Editing a minibinder against antirestriction protein ArdA

The target is Streptococcus antirestriction protein ArdA: MELTALIMDNRTKKVKQFSLPVDFEYVASEFGYDVEDVSITIQSIEELSDLDCERLNLDLANELAENLEDVDEDIVLSFIESDSSDPKALANAEFDDCWLYPDVSTDRDLGEYIVDEIGFELSRETLERYFDYEKFGRDVRLEEGGSFVDRGYFVSR

The starting binder is: RREAYARLFARVRRRGAKSGDALRRLRWALLFLAYLEKPRGEPSPEVRELIRQFEARFAEEAREMLR

Computed backbone of the complex, before any changes:
Amino acid sequence: MELTALIMDNRTKKVKQFSLPVDFEYVASEFGYDVEDVSITIQSIEELSDLDCERLNLDLANELAENLEDVDEDIVLSFIESDSSDPKALANAEFDDCWLYPDVSTDRDLGEYIVDEIGFELSRETLERYFDYEKFGRDVRLEEGGSFVDRGYFVSR
Amino acid sequence: RREAYARLFARVRRRGAKSGDALRRLRWALLFLAYLEKPRGEPSPEVRELIRQFEARFAEEAREMLR
């Protein structure tokens, strides 16, 4: 996932966009300052509108960009919805330990998905007759600590 | 029986396997088996056969995942 920072020059209130990661020296140069003279505020990350930017400095923003580089947008947005919008939490998250299951939006959907996924060639007719998919899905969700988010069923570790 | 599966799950975790497909499938299979064994009464012969088939397949797949 690539990130774009909206950075404000605190003296002039002029705003410019920067692709992350970006060197502080380059940002200072783009605003027309020497490094020791520049004062900036990160107003937002364009791709992460729900991110809490209040304590976001450029170093943390660059760490965030590096941690998200190879992570799908849908995974990152699901993490924000279910876990945290704090940039420090996102910068330290282990996204290799996160899963998103699209089109799984109810406990019944989850129960059906899991039974199909474990793939033991069990009698579907017997399962449909005697198995409570919804209650099973609920028990799995509560056991895993997963969440139904806008993009499906999301699990983080 | 449930204790044996719990010990197998603990072995997978101790191998340091991060959240891979194998660990996720094992956890889901254990939850499914536990759910099939919850009684609200005597399971029908069809459900008892389903439990037996599941246990046989689960034991086989778990051995393969741990190789």
């Amino acid at each position: 996932m690539e990130l774009t920072a909206l950075i404000m020059d605190n003296r002039t209130k002029k705003v410019k966009q920067f692709s992350l990661p970006v060197d502080f020296e380059y940002v200072a140069s783009e605003f027309g300052y020497d490094v020791e003279d520049v004062s900036i505020t990160i107003q937002s990350i364009e791709e992460l509108s729900d991110l809490d930017c209040e304590r976001l400095n450029l170093d943390l923003a660059n760490e965030l960009a590096e941690n998200l580089e190879d992570v799908d947008e849908d995974i990152v947005l699901s993490f924000i919805e279910s876990d945290s919008s704090d940039p420090k939490a996102l910068a330290n998250a282990e996204f290799d330990d996160c899963w998103l299951y699209p089109d799984v939006s109810t406990d019944r959907d989850l129960g059906e998905y899991i039974v199909d996924e474990i793939g033991f060639e069990l009698s579907r007719e017997t399962l449909e007759r005697y198995f409570d998919y919804e209650k099973f899905g609920r028990d799995v969700r509560l056991e895993e600590g997963g969440s139904f988010v806008d993009r499906g069923y999301f699990v983080s570790r | 029986r449930r204790e044996a599966y719990a010990r197998l799950f603990a072995r997978v975790r101790r191998r340091g396997a991060k959240s891979g497909d194998a660990l996720r499938r094992l956890r889901w299979a254990l939850l499914f088996l536990a759910y099939l064994e919850k009684p609200r009464g005597e399971p029908s012969p069809e459900v008892r056969e389903l439990i037996r088939q599941f246990e046989a397949r689960f034991a086989e797949e778990a051995r393969e995942m741990l190789r």

All structures and binding effects described here are computed predictions, and none has been measured in a laboratory.

What does p.Arg24Tyr + p.Lys38Tyr + p.Glu61Val, spanning helices 2 and 3, do to the starting binder?

Prediction: The variant is less likely to bind, by the model. Originally, binder Arg24 lies against target Trp99 and hydrogen-bonds to Tyr101, binder Lys38 forms a salt bridge with target Asp139, and binder Glu61 touches target Phe120. The variant cannot be placed reliably, so its contacts are unknown, and the starting design stays.

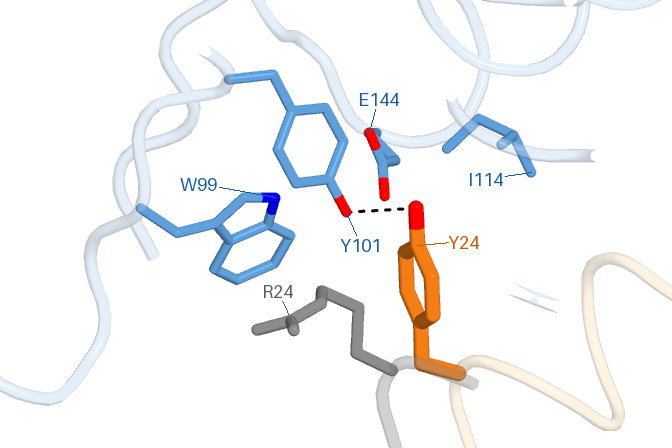
The p.Arg24Tyr edit, with the old side chain gray, the new one orange, and target Trp99, Tyr101, Ile114 and Glu144 blue. Dashes in these pictures mark polar contacts in a single prediction; the text counts only contacts that most of the models share.

How does p.Arg24Lys + p.Leu50Phe, in the same helices, compare with the start?

Prediction: Predicted affinity is lower, and no dependable complex emerges. Lysine keeps the charge of binder Arg24 but lacks the flat guanidinium group that suits aromatic neighbours. Phenylalanine adds bulk where binder Leu50 meets target Leu122 and Leu127. Either edit could be responsible, and both are dropped.

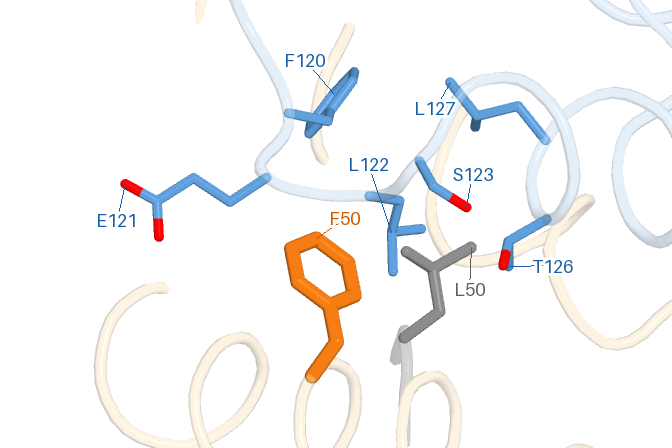
The p.Leu50Phe edit beside target Phe120, Leu122, Thr126 and Leu127.

What follows from p.Arg25Glu + p.Tyr35Trp, both in helix 2?

Prediction: The pair is predicted to impair binding and is set aside. Binder Arg25 forms a salt bridge with target Glu117 and hydrogen-bonds to its backbone, so a glutamate here may be repelled. Tryptophan may also fit poorly where binder Tyr35 rests against target Phe131, Lys135 and Phe136. With the variant's placement uncertain, both ideas remain inferences.

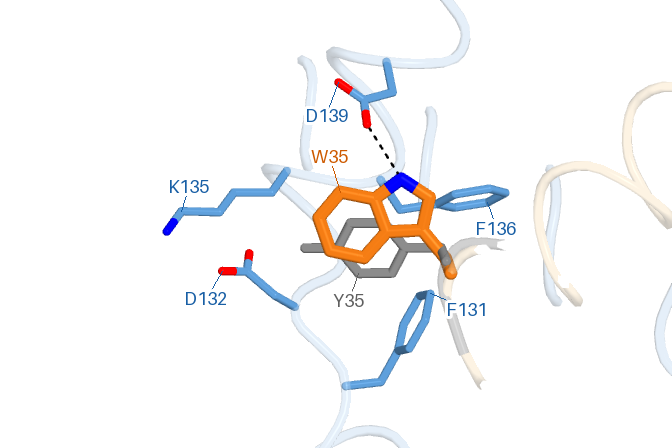
The p.Tyr35Trp edit near target Phe131, Lys135 and Phe136.

How does helix 2 respond to p.Arg24Gln + p.Phe32Tyr + p.Tyr35Gly?

Prediction: The predicted effect is negative, with no trustworthy bound arrangement. Binder Phe32 sits in a hydrophobic pocket formed by target Val115, Ile118, Leu122, Leu127, Phe131 and Phe136. Tyrosine would bring a hydroxyl into it, while the other edits remove a charge and an aromatic ring, and glycine tends to loosen helices. These possible costs cannot be separated, and none of the edits is kept.

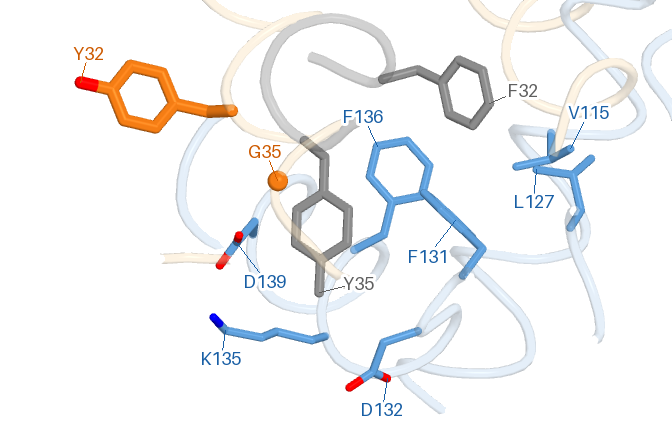
The p.Phe32Tyr + p.Tyr35Gly edits laid onto the earlier design's pose, with target Val115, Leu127, Phe131 and Phe136.

What happens with p.Phe32Gln + p.Glu46Asp + p.Phe58Leu, across helices 2 and 3?

Prediction: Predicted affinity is lower, so the start remains the best design so far. Binder Glu46 only grazes target Thr126 and Tyr130, while binder Phe58 contacts target Phe120. A polar amide in the pocket that held binder Phe32 is a plausible cost, but the variant has no reliable structure and the other edits may contribute.

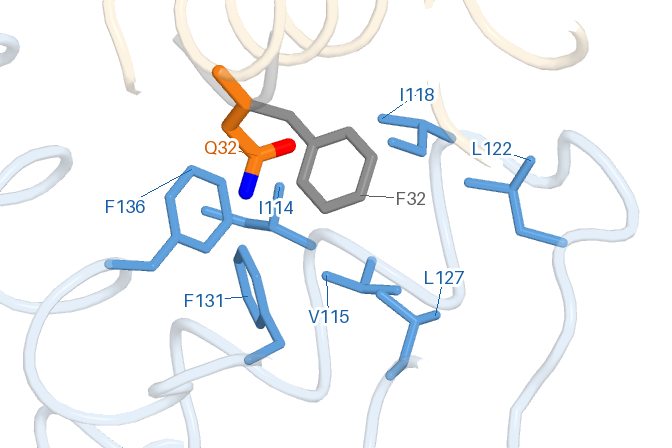
The p.Phe32Gln edit overlaid on the earlier pose, among target Val115, Ile118, Leu122, Phe131 and Phe136.

What does p.Phe32His do alone?

Prediction: By the model, this variant is less likely to bind, and it is discarded. Its position on the target is unresolved, but the loss belongs to a single edit. Histidine is aromatic yet smaller and more polar than phenylalanine, which suggests that the pocket needs hydrophobic surface more than it needs a ring.

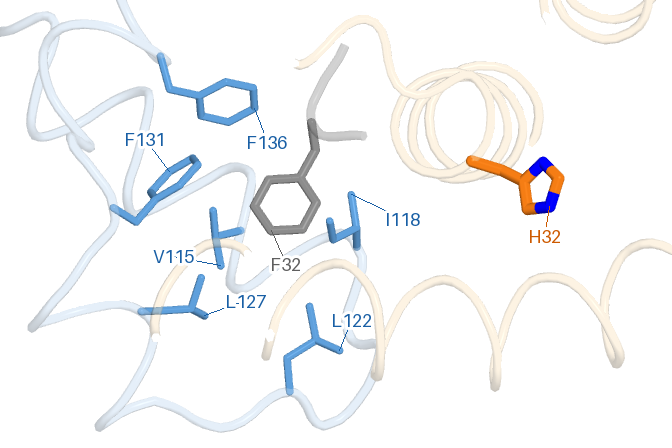
The p.Phe32His edit superimposed on the earlier pose, with target Leu122, Leu127, Phe131 and Phe136.

What about p.Phe54Glu, in helix 3?

Prediction: The edit is predicted to impair binding and is not retained. Binder Phe54 lies against target Ile118, Phe120 and Leu122. No convincing complex is found with glutamate, perhaps because a carboxylate would shed water there without gaining a polar partner.

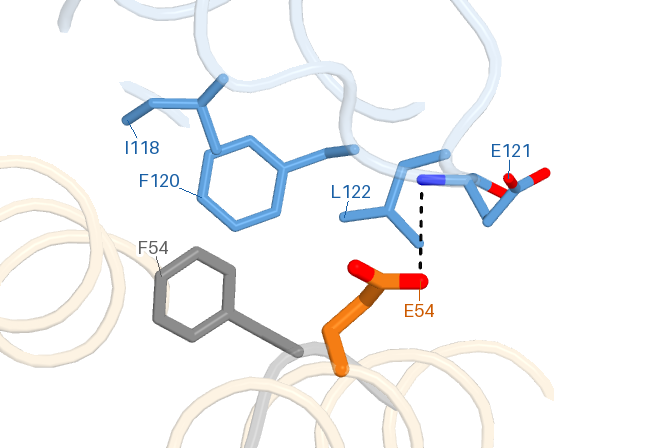
The p.Phe54Glu edit beside target Ile118, Phe120, Glu121 and Leu122.

How does p.Arg24Glu + p.Tyr35Glu + p.Leu50Phe fare?

Prediction: The predicted effect is negative, and the start is kept. The binder loses the arginine that hydrogen-bonds to target Tyr101 and the ring that covers target Phe131 and Phe136. Both replacements bring negative charge toward an already acidic surface, which may be unfavorable. The variant's binding mode is unclear, however, and the larger residue at binder position 50 could also matter.

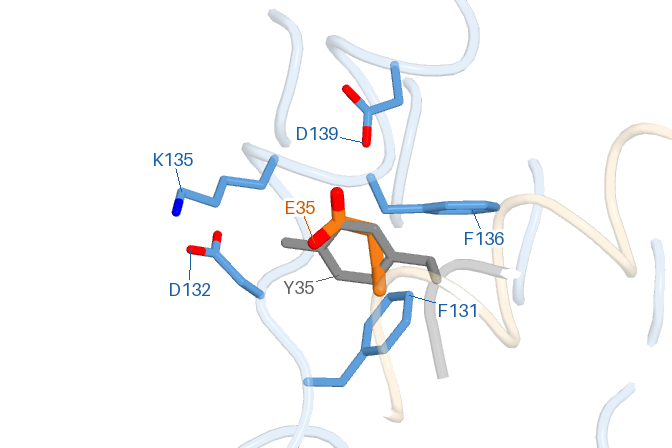
The p.Tyr35Glu edit with target Phe131, Asp132, Lys135, Phe136 and Asp139.

What comes of p.Ser44Asn + p.Glu46Asp + p.Arg57Gln, in helix 3 and the loop before it?

Prediction: Predicted affinity is higher, making this the best design so far. Binder Asn44 keeps serine's contact with target Tyr130 and adds a hydrogen bond to it. Binder Asp46 just brushes target Thr126, and binder position 57 shifts from target Phe120 to Glu121. Elsewhere, binder Trp28 gains contact with target Ile118. The new hydrogen bond may help, but no edit is isolated, and all are carried forward.

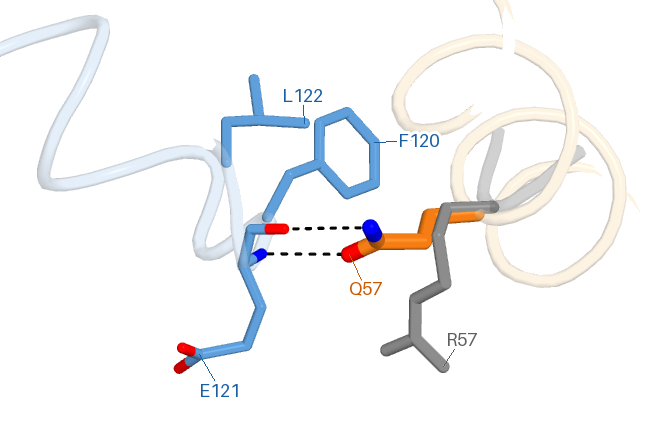
The p.Arg57Gln edit next to target Phe120, Glu121 and Leu122.

On this new background, what does p.Arg24Met + p.Arg25Tyr + p.Leu50Tyr do?

Prediction: The variant is far less likely to bind, by the model, and is dropped. It gives up the binder arginines that hydrogen-bond to target Tyr101 and pair with target Glu117. It also puts a larger, hydroxyl-bearing ring where binder Leu50 meets target Leu122, Thr126 and Leu127. Lost polar interactions and crowding are both possible, with no credible complex to distinguish them.

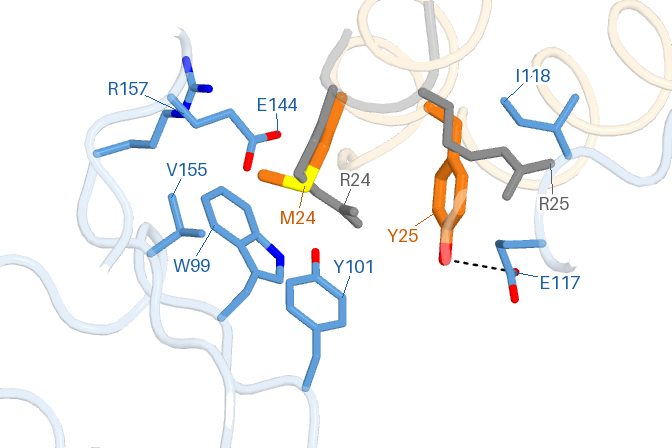
The p.Arg24Met + p.Arg25Tyr edits near target Trp99, Tyr101, Glu117 and Glu144.

What is the effect of p.Phe54Ala, in helix 3?

Prediction: The edit is predicted to improve binding greatly and is carried forward. Binder Phe54 touches target Ile118 and Leu122 before the edit, whereas Ala54 touches target Phe120 and Leu122. On helix 2, binder Arg25 and Ala29 gain contact with target Ile118, and Ala29 also reaches target Phe120. A small nonpolar side chain may let the surfaces settle closer together, without the charge that glutamate brought to this position.

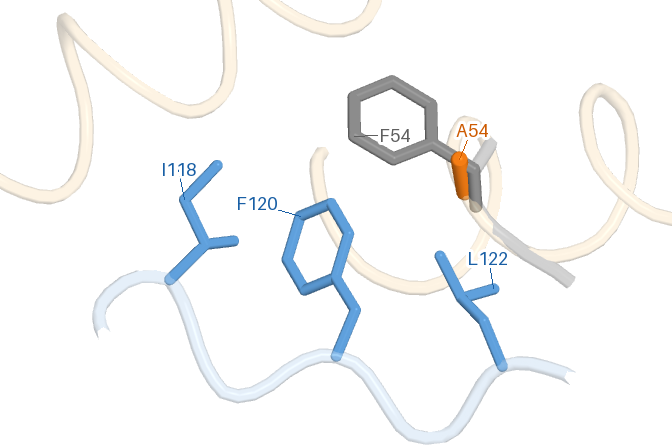
The p.Phe54Ala edit with target Ile118, Phe120 and Leu122.

Further along helix 3, what does p.Glu61Met do?

Prediction: Predicted affinity is about the same, so glutamate stays. Binder Glu61 only skims target Ile118 and Phe120, and methionine makes fuller contact with both. Meanwhile, binder Phe58 loses its contact with target Phe120, so the gain and loss may cancel.

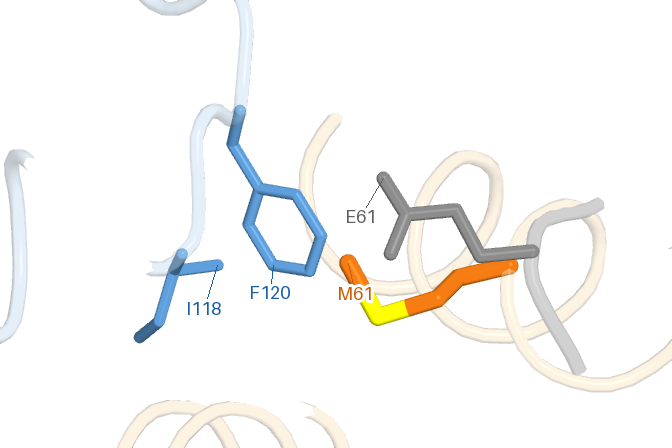
The p.Glu61Met edit beside target Ile118 and Phe120.

How does the design take p.Lys38Ile, in helix 2?

Prediction: The predicted effect is negative, and lysine is retained. Binder Lys38 forms a salt bridge with target Asp139, while isoleucine finds no lasting partner on the target. Losing that charge pair is the likely cost.

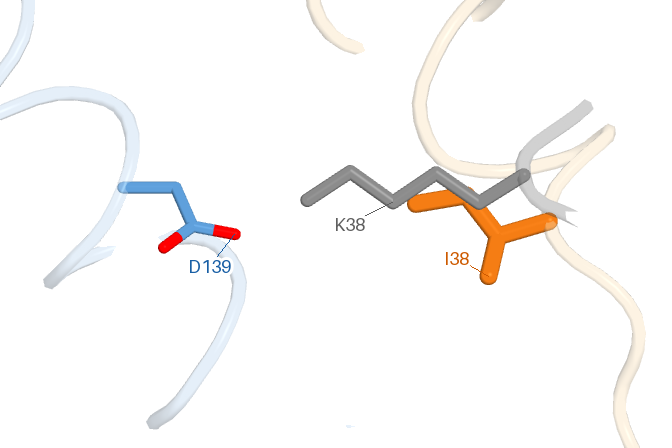
The p.Lys38Ile edit and target Asp139.

What happens with p.Leu31Ile, in the same helix?

Prediction: Predicted affinity is much lower, and leucine stays. Binder Leu31 rests against target Val140 and Glu143, and isoleucine keeps both while adding target Phe136. Binder Arg25 gains a salt bridge with target Glu117, but it and binder Ala29 lose target Ile118, and binder Trp28 loses target Tyr113. The local contacts do not explain so large a drop. Isoleucine branches next to the backbone, which may disturb how the helix sits.

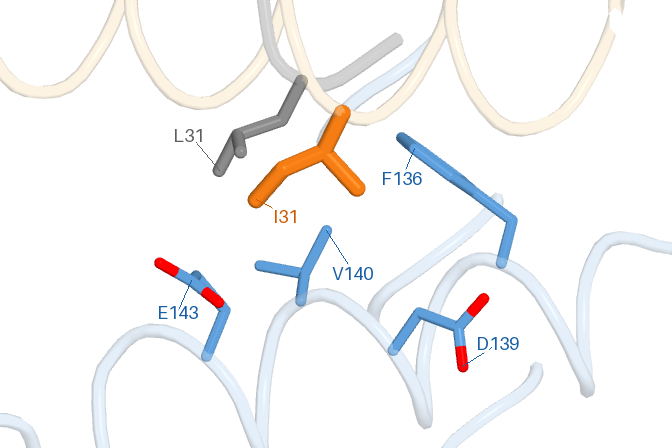
The p.Leu31Ile edit among target Phe136, Asp139, Val140 and Glu143.

What does p.Pro39Leu + p.Val47Leu, in helices 2 and 3, bring?

Prediction: The variant is more likely to bind, by the model, and becomes the best design so far. Binder Pro39 has no persistent target contact, whereas Leu39 lightly touches target Tyr130 and Phe131. Binder Leu47 keeps valine's contact with target Tyr130 and extends to Thr126, and binder Phe32 gains target Leu127. Fuller packing or a more regular helix without proline could each contribute.

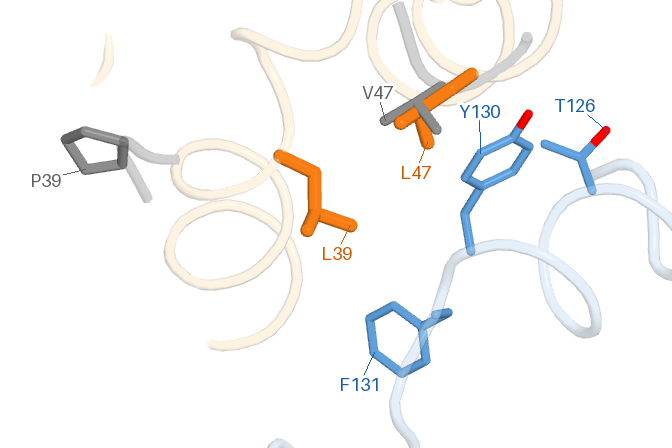
The p.Pro39Leu + p.Val47Leu edits beside target Thr126, Tyr130 and Phe131.

How does p.Arg2Glu + p.Phe32Leu + p.Gln53Asp, with an edit in each helix, compare?

Prediction: The predicted effect is roughly neutral, and the edits are not adopted. Binder position 2 makes no stable target contact either way, and position 53 stays marginal, near target Leu122. Binder Leu32 holds target Ile118, Phe131 and Phe136 but gives up Val115, Phe120, Leu122 and Leu127. Binder Trp28 gains target Ile118, while binder Arg24, Leu47 and Ala54 each lose some contact. Leucine seems tolerable in this combination, perhaps because it remains hydrophobic.

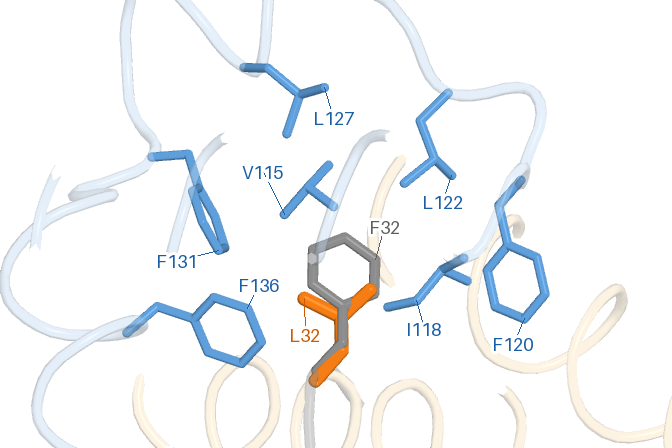
The p.Phe32Leu edit among target Val115, Ile118, Leu122, Phe131 and Phe136.

And what of p.Arg27Tyr + p.Phe32Leu + p.Glu55Ala, in helices 2 and 3?

Prediction: The combination is predicted to impair binding severely and is rejected. Binder Arg27 forms a salt bridge with target Glu143, whereas tyrosine only grazes target Glu143 and Glu144. Binder Leu32 now holds just target Phe131 and Phe136, and binder Trp28, Ala29 and Leu47 also lose contacts. Binder position 55 has no consistent target partner before or after. Since Leu32 is tolerated in the previous variant, the lost salt bridge is a reasonable suspect, though it is not tested alone.

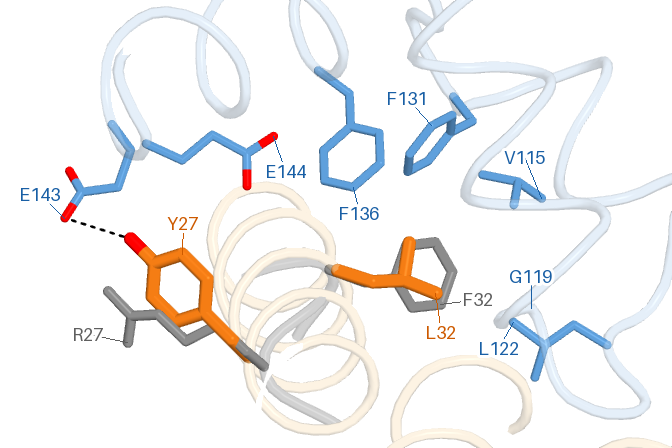
The p.Arg27Tyr + p.Phe32Leu edits with target Phe131, Phe136, Glu143 and Glu144.

The best design overall carries p.Pro39Leu + p.Ser44Asn + p.Glu46Asp + p.Val47Leu + p.Phe54Ala + p.Arg57Gln. Its predicted affinity is much higher than that of the start, and its interface is modelled with confidence.

Its sequence is: RREAYARLFARVRRRGAKSGDALRRLRWALLFLAYLEKLRGEPNPDLRELIRQAEAQFAEEAREMLR

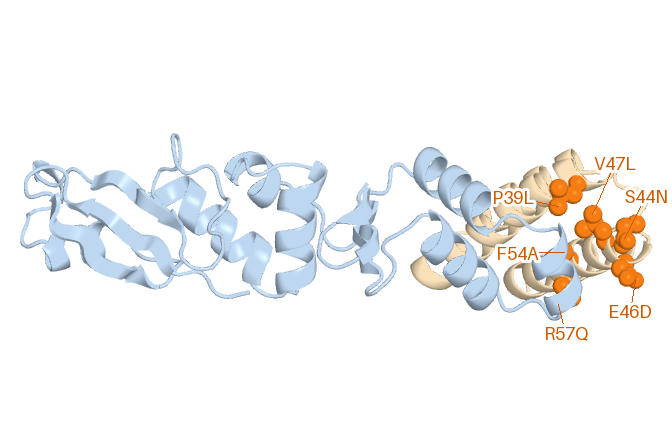
The whole final complex, with the target pale blue, the binder pale orange, and side chains that differ from the start as orange spheres.

The predictions favor a hydrophobic core on binder helix 2. Binder Trp28 lies against target Tyr101, Tyr113 and Ile114 and hydrogen-bonds to Glu144, although no variant tests it. Position 31 prefers leucine to isoleucine, Phe32 fills the nonpolar pocket, and Tyr35 and Leu36 cover target Phe131. Around this core, the predictions favor positive charges, with binder Arg24, Arg27 and Lys38 pairing with target Glu144, Glu143 and Asp139, respectively. Of these, only Lys38 is tested alone.

On helix 3, the clearest predicted preference is for a small nonpolar residue, alanine, at binder position 54, facing target Phe120 and Leu122. Combined edits also support leucines at binder positions 39, 47 and 50, and a loop asparagine at 44 that hydrogen-bonds to target Tyr130. The predictions argue against polar residues at binder position 32, a carboxylate or bulky ring at 54, and removing the basic residues that face ArdA's acidic surface.